Mutating a nanobody against a Paenibacillus helix-turn-helix protein

The starting design was a nanobody (VHH) modelled with all three CDRs against a helix-turn-helix protein from Paenibacillus. Structures and binding outcomes here are all computed predictions, and none comes from an assay.

Target sequence: MTKDKNSTTTIDQDHPALLSAPIVLGRYLRKIREDKGYSYRQASDVTDISHSYIKNVENGIDPRSQKEIIIQTDKLQKFARGYEIPYETLLEKAGIVKKAQPEISDEERNVIFISRLEQLIEENSISILKLAKKTEISMEQITEILEGTAKASIEDIYSLAAALKVTPDYLAGYAADKKGFHPDTPELNELLSFINGAGVQLYGKPLSKEDKGKIIAAVKVIFSDASQRQMEEK

Starting nanobody: EVQLVESGGGLVQPGGSLRLSCTASGMIDSILSMGWYRQAPGNQRELAATIYRGGKTYYADSVKGRFTISRDKNTVYLQMNSLKPEDTAVYYCHLSTRDRDGWFRKYWGQGTQVTVSS

This is the structural model for those sequences.
Amino acid sequence: MTKDKNSTTTIDQDHPALLSAPIVLGRYLRKIREDKGYSYRQASDVTDISHSYIKNVENGIDPRSQKEIIIQTDKLQKFARGYEIPYETLLEKAGIVKKAQPEISDEERNVIFISRLEQLIEENSISILKLAKKTEISMEQITEILEGTAKASIEDIYSLAAALKVTPDYLAGYAADKKGFHPDTPELNELLSFINGAGVQLYGKPLSKEDKGKIIAAVKVIFSDASQRQMEEK
Amino acid sequence: EVQLVESGGGLVQPGGSLRLSCTASGMIDSILSMGWYRQAPGNQRELAATIYRGGKTYYADSVKGRFTISRDKNTVYLQMNSLKPEDTAVYYCHLSTRDRDGWFRKYWGQGTQVTVSS
């Protein structure tokens, strides 16, 4: 698939920094599967994703439509669980989130996570026992996470974030704001700026100024509602 | 009651060294981590170094390679070498625990001043 670039900056079209997010994600997932020695069927067994979908995601392109595959977050969670890799890494590779800080080591990110977890436990005035009940994570596992002897799973991070009313991106150390893509975050502002920009099209037709305004308002409502649902679950 | 007593702060010239210590006393059920935060004037308190019960250590980038944290039972030490004026701050010992009732508790020392100036 050939990407059309309208940049005024001259950049080598084969440069790795110009690869689309679906291609970057697909290459990353292929490497993980191959490093683990999985066939597509074995990968399907551990992820609960069809083997044909896995192959298409790795290639980044739907072979029927010849369009790039836009992967849904529920599929990213399945890959993360099945391949035992951090969900936040997949969100980053998929272009859904930006790194909170460049070149933070896995160790530094885990300490940020522990520090944020400690702060949120204090702010919410919640015991580790009650937190364990809300998240269905054992009290021993939460203790091991806090003492640095166990790594939180992606499901643990998601459950803890929901119980403590923050986004998983904030808890994991990627977002600076507790609500993640709230309207005041750089990531949401970049999305809104893209929609408002000249040349944005829907089904091949340019959007009117009025339609852009309606879409921007709807995006703000959807992000606000989605953030609230995640914070209020269990 | 749990108490943290810091020592070892003071005035030192750039390039010098100091060794901080902090002893936790009282009924301590389960230690999760011990460490050092610091707060320079006009800044928020930031984590400088911590050591977790499992033995894993963390250092802020600004002190990595110059500071070494270690723990012997209820005492944590911070060896600070190659000190810079930017290291000037109040250094607070911290202790994170889980008590018998399942509550997370964080304890702070009173702070010890470290001043690095010529």
């Amino acid at each position: 698939m050939t990407k059309d670039k309208n940049s005024t900056t001259t950049i080598d079209q084969d440069h790795p920094a110009l690869l689309s997010a679906p291609i970057v994600l697909g290459r990353y997932l292929r490497k993980i599967r191959e490093d683990k020695g999985y066939s597509y069927r074995q990968a399907s067994d551990v992820t609960d994703i069809s083997h044909s979908y896995i192959k298409n995601v790795e290639n980044g392109i739907d072979p029927r439509s010849q369009k790039e595959i836009i992967i849904q977050t529920d599929k990213l969670q399945k890959f993360a669980r099945g391949y035992e890799i951090p969900y936040e890494t997949l969100l980053e590779k998929a272009g859904i989130v930006k790194k909170a800080q460049p070149e933070i080591s896995d160790e530094e990110r885990n300490v940020i996570f522990i520090s944020r977890l400690e702060q949120l436990i204090e702010e919410n005035s919640i015991s580790i026992l009650k937190l364990a009940k809300k998240t269905e994570i054992s009290m021993e596992q939460i203790t091991e996470i806090l003492e640095g002897t166990a790594k939180a799973s992606i499901e643990d991070i998601y459950s803890l974030a929901a119980a403590l009313k923050v986004t998983p991106d904030y808890l994991a150390g990627y977002a600076a704001d507790k609500k993640g893509f709230h309207p005041d975050t750089p990531e949401l502002n970049e999305l809104l700026s893209f929609i408002n920009g000249a040349g944005v099209q829907l089904y091949g037709k340019p959007l009117s100024k009025e339609d852009k305004g309606k879409i921007i308002a709807a995006v703000k409502v959807i992000f606000s509602d989605a953030s609230q649902r995640q914070m209020e679950e269990k | 009651e749990v108490q943290l007593v810091e020592s070892g702060g003071g005035l030192v010239q750039p390039g010098g060294s100091l060794r901080l210590s902090c002893t936790a006393s009282g009924m301590i059920d389960s230690i999760l981590s011990m460490g050092w935060y610091r707060q320079a004037p006009g800044n928020q308190r930031e984590l400088a170094a911590t050591i977790y019960r499992g033995g894993k250590t963390y250092y802020a980038d600004s002190v990595k390679g110059r500071f070494t944290i270690s723990r012997d039972k209820n005492t944590v030490y911070l060896q600070m070498n190659s000190l810079k004026p930017e290291d000037t701050a109040v250094y607070y010992c911290h202790l994170s625990t889980r008590d018998r009732d399942g509550w997370f508790r964080k304890y702070w020392g009173q702070g010890t001043q470290v001043t690095v100036s010529s």

Numbering runs sequentially along each chain, with no antibody scheme. The binder's CDR1 touched target L146, while CDR2 lay across target E107, V111, I114 and E147. CDR3 covered the helix face bearing E118, I121 and E122, along with the S125 to I128 stretch. Every mutation below is in the binder.

1. The first candidate was S33->K in CDR1, where the serine only grazed target E118. The predicted binding outlook was neutral, and the starting design remained the current lead. K33 formed a salt bridge with E118, and binder K106 settled against target E122. These contacts do not explain the lack of a gain.

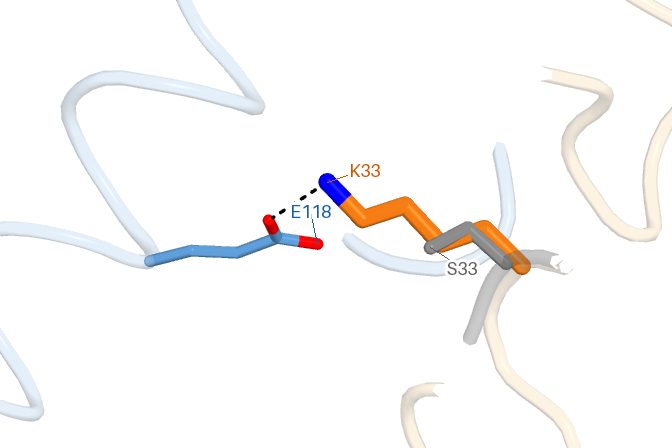
S33->K beside target E118, with the old side chain in gray, the new one in orange and the target in blue. The close-ups each come from a single predicted structure, whose polar contacts are dashed; the text follows the consensus of the predictions, so the two can differ.

2. K106->R changed a CDR3 lysine that paired with target E118. Against the current lead, it was predicted to leave binding about unchanged, and it was not kept. The arginine paired with target E122 instead, while binder F104 lost contact with that glutamate. Trading one salt bridge for another probably evened out.

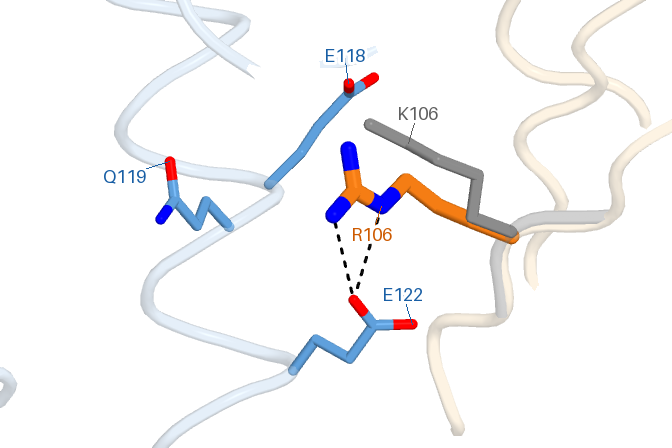
K106->R with target E118, Q119 and E122.

3. Y52->V/R53->H/R98->I/W103->Q spanned CDR2 and CDR3. Y52 had rested on target V111, I114 and E147, R53 had paired with E147, R98 had touched I128 and T143, and W103 had covered S125 to S127. With these mutations, the binder was expected to bind worse, so the lead stood. No reliable pose emerged. Losing aromatic surface and charge together may have been too much, though no single mutation can be blamed.

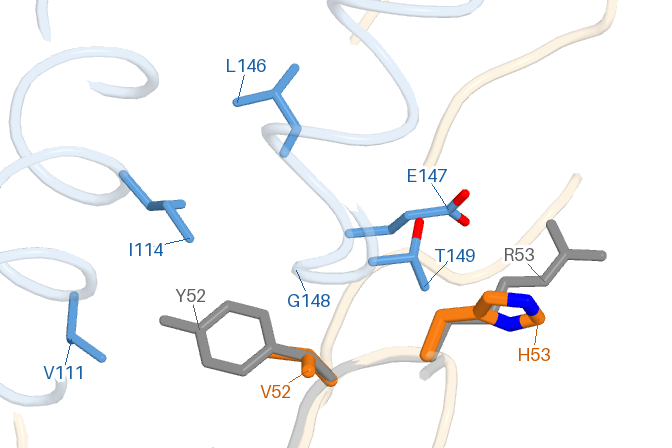
Y52->V/R53->H near target V111, I114 and E147.

4. In I31->T/Y52->W/Y58->F/K106->I, the old I31 brushed target E147, Y52 lay on V111, I114 and E147, Y58 touched V111, and K106 paired with E118. Predicted affinity fell relative to the lead, and the set was dropped. The complex could not be placed with confidence. Crowding by the tryptophan and loss of the salt bridge are both possible causes.

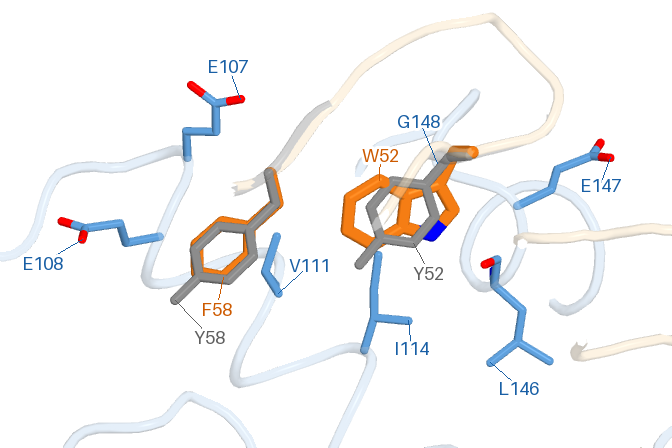
Y52->W/Y58->F near target E108, V111, I114 and E147.

5. W103->K replaced the CDR3 tryptophan lying over target S125, I126 and S127. The computed outlook was negative, and the lead was unchanged. There was no dependable pose. This mutation came alone, which suggests that the loop favors a broad, flat ring over a thin, charged chain.

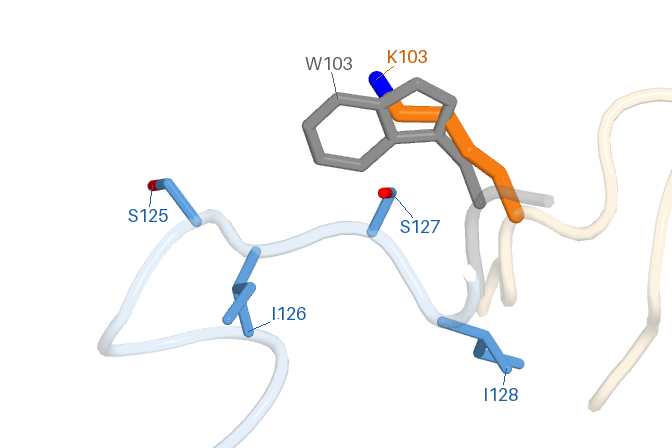
W103->K beside target residues S125 to I128.

6. T57->F altered a CDR2 residue with no consistent target contact. It was predicted to leave the binder about as good as the lead, and was set aside. The phenylalanine found no lasting contact either, so its extra surface presumably went unused.

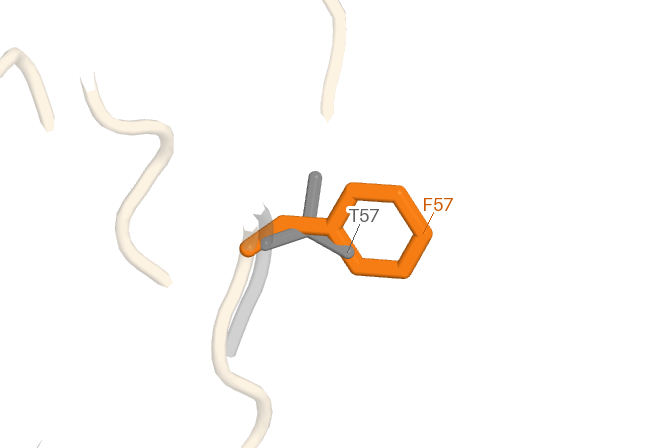
T57->F, with no target residue close enough to be drawn.

7. G102->S changed a CDR3 glycine whose backbone hydrogen-bonded to that of target I128. With serine there, the binder was expected to bind better, and this became the current lead. The backbone bond survived, and the new side chain rested on target L129. It likely filled space that glycine had left empty, and may also have steadied the loop.

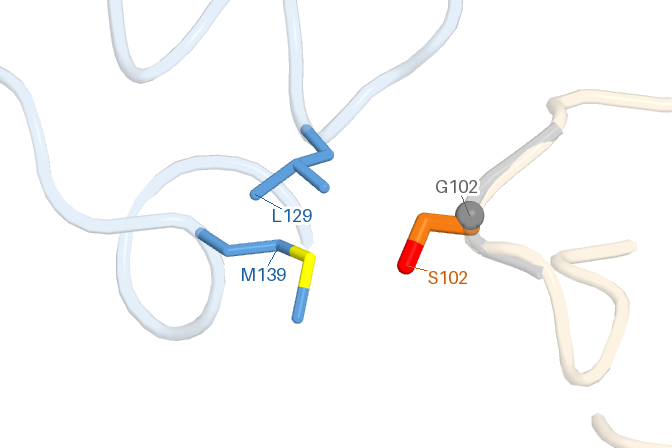
G102->S with target L129 and M139.

8. F104->L changed the CDR3 ring that had lain against target E118, I121, E122 and I128. Modelled affinity increased over the lead, and the mutation was carried forward. Leucine retained E118 and I121, and binder K106 gained a salt bridge with E122. The smaller side chain may have fitted the helix face better while letting the lysine reach that glutamate.

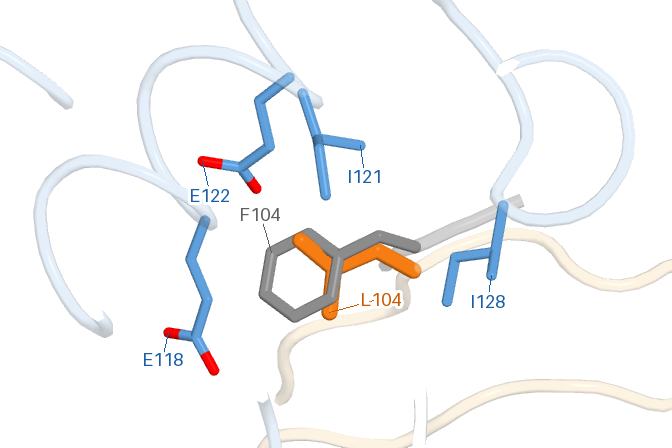
F104->L with target E118, I121, E122 and I128.

9. Y58->W/S96->Y enlarged two residues. Y58 in CDR2 now touched target I11, E108 and V111, and S96 in CDR3 hydrogen-bonded to E118. The predicted outlook was strongly negative, so the lead stayed. No trustworthy pose was found. Either larger ring could have crowded the interface.

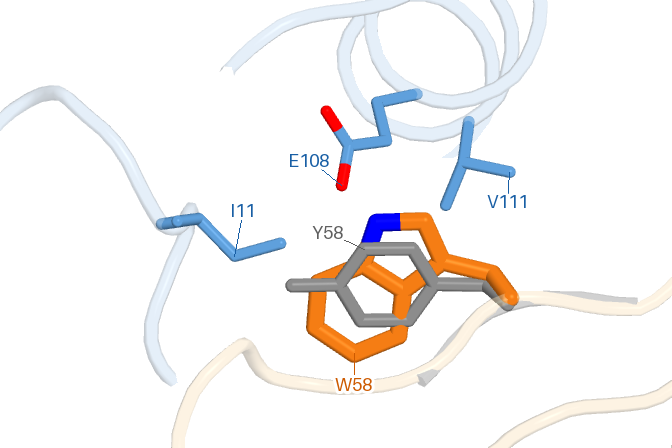
Y58->W near target I11, E108 and V111.

10. In L32->E/R53->Y, the CDR1 leucine had rested on target L146 and E147, while the CDR2 arginine held E147 through a salt bridge and a backbone hydrogen bond. Against the lead, the pair was predicted to make a far poorer binder and was discarded. Its placement was uncertain. Adding an acid near E147 while removing that residue's positive partner plausibly caused repulsion, and the leucine's nonpolar contact was also given up.

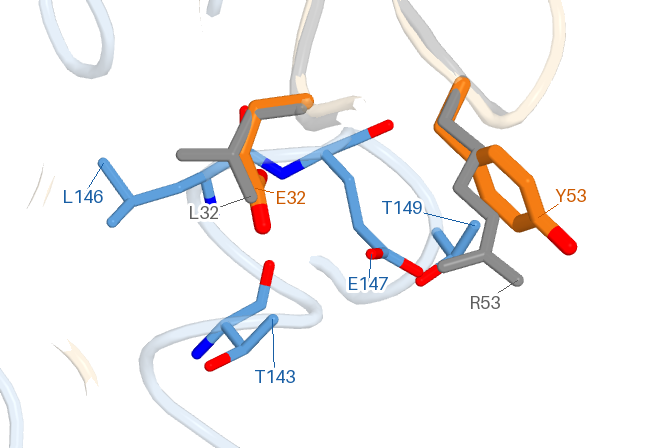
L32->E/R53->Y near target T143, L146 and E147.

11. Y52->F removed the hydroxyl from the CDR2 ring on target V111, I114 and E147. The binder was expected to bind about equally well, and tyrosine was retained. Phenylalanine made the same contacts, suggesting that the ring did the work.

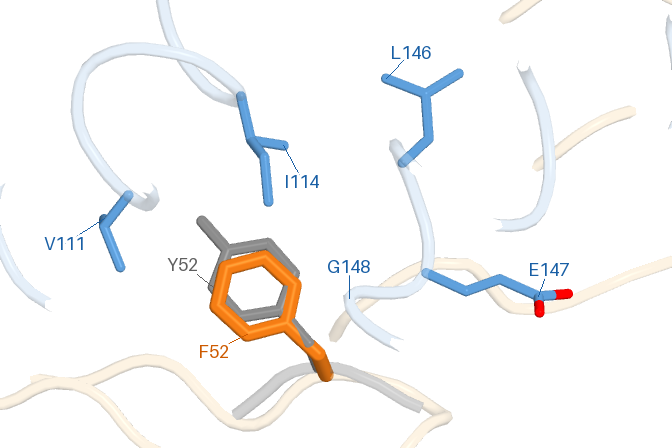
Y52->F with target V111, I114 and E147.

12. Y58->D/S102->A changed the tyrosine on target I11, E108 and V111, and the serine that touched L129 and bonded to the I128 backbone. Computed affinity rose, making this the current lead. A102 kept the serine's contacts, while D58 touched only V111. The pose shifted, bringing binder K56 onto target G148 and taking Y52 off V111. That repositioning may have helped, but neither mutation can take the credit alone.

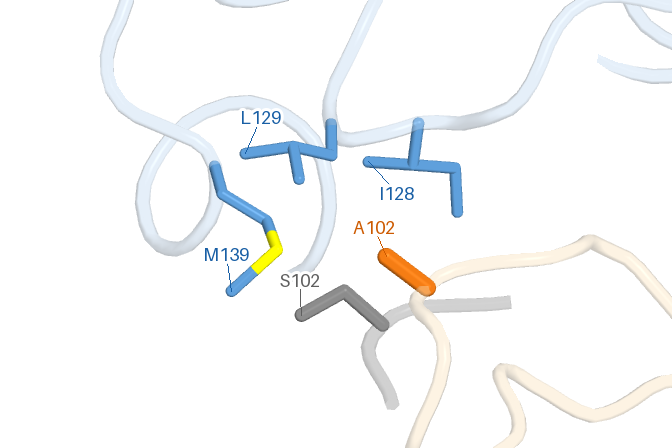
S102->A with target I128, L129 and M139.

13. L32->A shortened the CDR1 leucine resting on target L146. The predicted outlook was sharply negative, and leucine stayed. No convincing pose remained. Since alanine adds neither charge nor bulk, the likely cause was lost hydrophobic packing, which may also have hurt candidate 10.

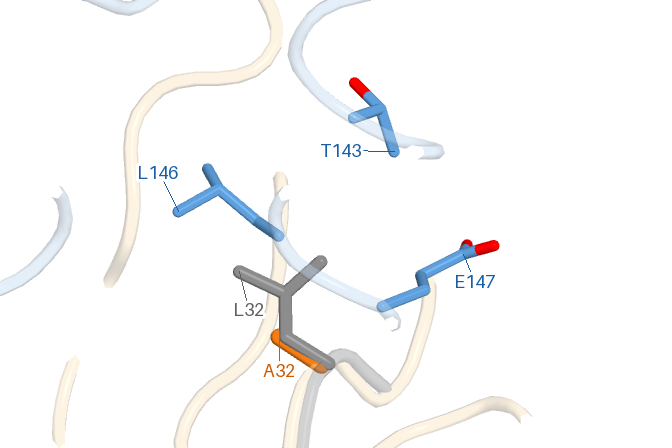
L32->A near target T143, L146 and E147.

14. S33->R returned to the serine that skimmed target E118. It was predicted to give a better binder than the lead, and took its place. R33 formed a salt bridge with E118, binder S30 gained a hydrogen bond to target E147, and binder K56 reached target I114. Lysine had also paired with E118 without a gain, so charge alone seems insufficient. Arginine's broader hydrogen-bonding group, or the changes made since then, may explain the difference.

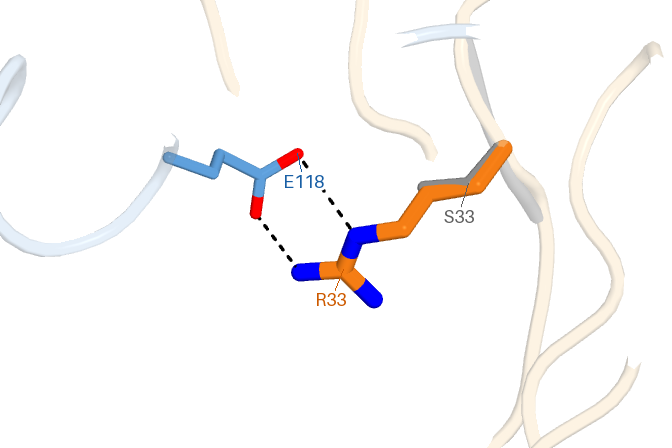
S33->R beside target E118.

15. R98->I/A102->S changed two CDR3 residues. R98 touched target I128 and hydrogen-bonded to T143, while A102 lay on I128 and L129. With both mutations, the binder was expected to bind about as well as before, and the lead was kept. I98 preserved the packing without the hydrogen bond, S102 added a bond to the L129 backbone, and binder Y52 lost target E147. Gains and losses may have cancelled.

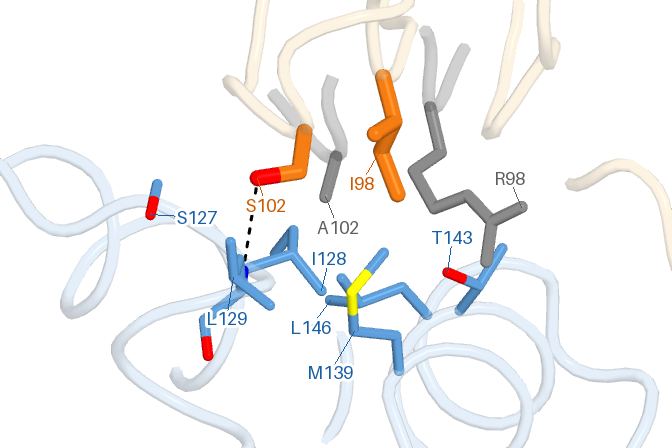
R98->I/A102->S with target I128, L129 and T143.

16. In I31->M/K56->L/S96->K/K106->D, the old I31 grazed target E147, and K56 paired with E107 while touching V111, I114 and G148. S96 hydrogen-bonded to E118, and K106 bridged E118 and E122. Predicted affinity increased, and all four mutations entered the lead. K96 took over the salt bridges to E118 and E122, L56 lay on E107 and V111, and binder L104 regained target I128. M31 still made little contact, and D106 sat near the like-charged E122. Moving the positive charge to 96 may have outweighed that repulsion, but the mutations were not tested separately.

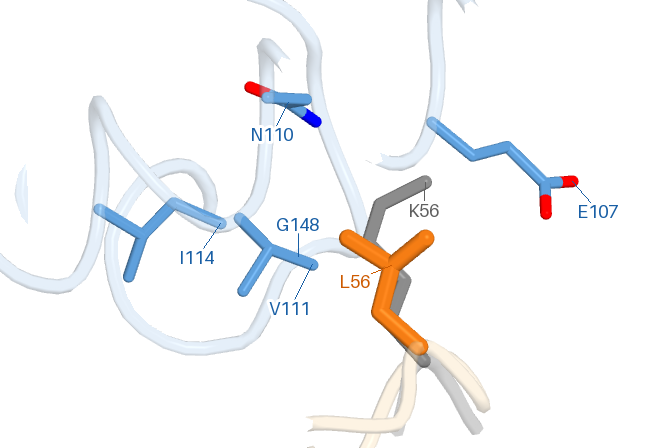
K56->L with target E107, V111 and I114.

17. R33->V replaced the CDR1 arginine paired with target E118. The computed outlook was strongly negative, and arginine was kept. No credible pose was obtained. Losing the salt bridge probably contributed, but serine had been tolerated earlier, so valine's branched, nonpolar shape may also have suited this spot poorly.

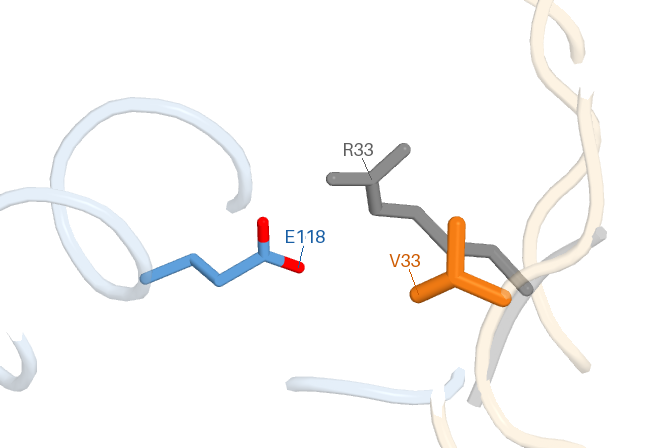
R33->V beside target E118.

The best design overall was candidate 16, which had a confidently modelled interface and was predicted to bind far better than the start. It carried I31->M/S33->R/K56->L/Y58->D/S96->K/G102->A/F104->L/K106->D.

Final nanobody: EVQLVESGGGLVQPGGSLRLSCTASGMIDSMLRMGWYRQAPGNQRELAATIYRGGLTDYADSVKGRFTISRDKNTVYLQMNSLKPEDTAVYYCHLKTRDRDAWLRDYWGQGTQVTVSS

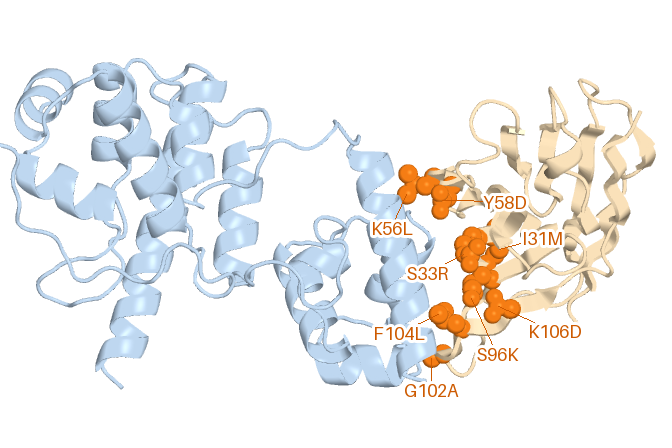
The whole final complex, with the target in pale blue, the binder in pale orange and side chains that differ from the start as orange spheres.

For this target, the predictions favor well-placed positive charge facing E118 and E122, supplied here by binder R33 and K96. They also favor leucine at binder 32 against target L146, tryptophan at 103 over the S125 to S127 loop, and leucine at 104 against I121. Binder 102 suits a small residue, serine or alanine, that touches target L129 and preserves the backbone bond to I128. Tyrosine or phenylalanine serves at 52 near target I114, while binder S30, R53 and G54 hold target E147 through hydrogen bonds.

The predictions argue against alanine at 32, valine at 33 and lysine at 103. With less certainty, since these came in combinations, they also disfavor an acid at 32 and larger rings at 52, 58 or 96.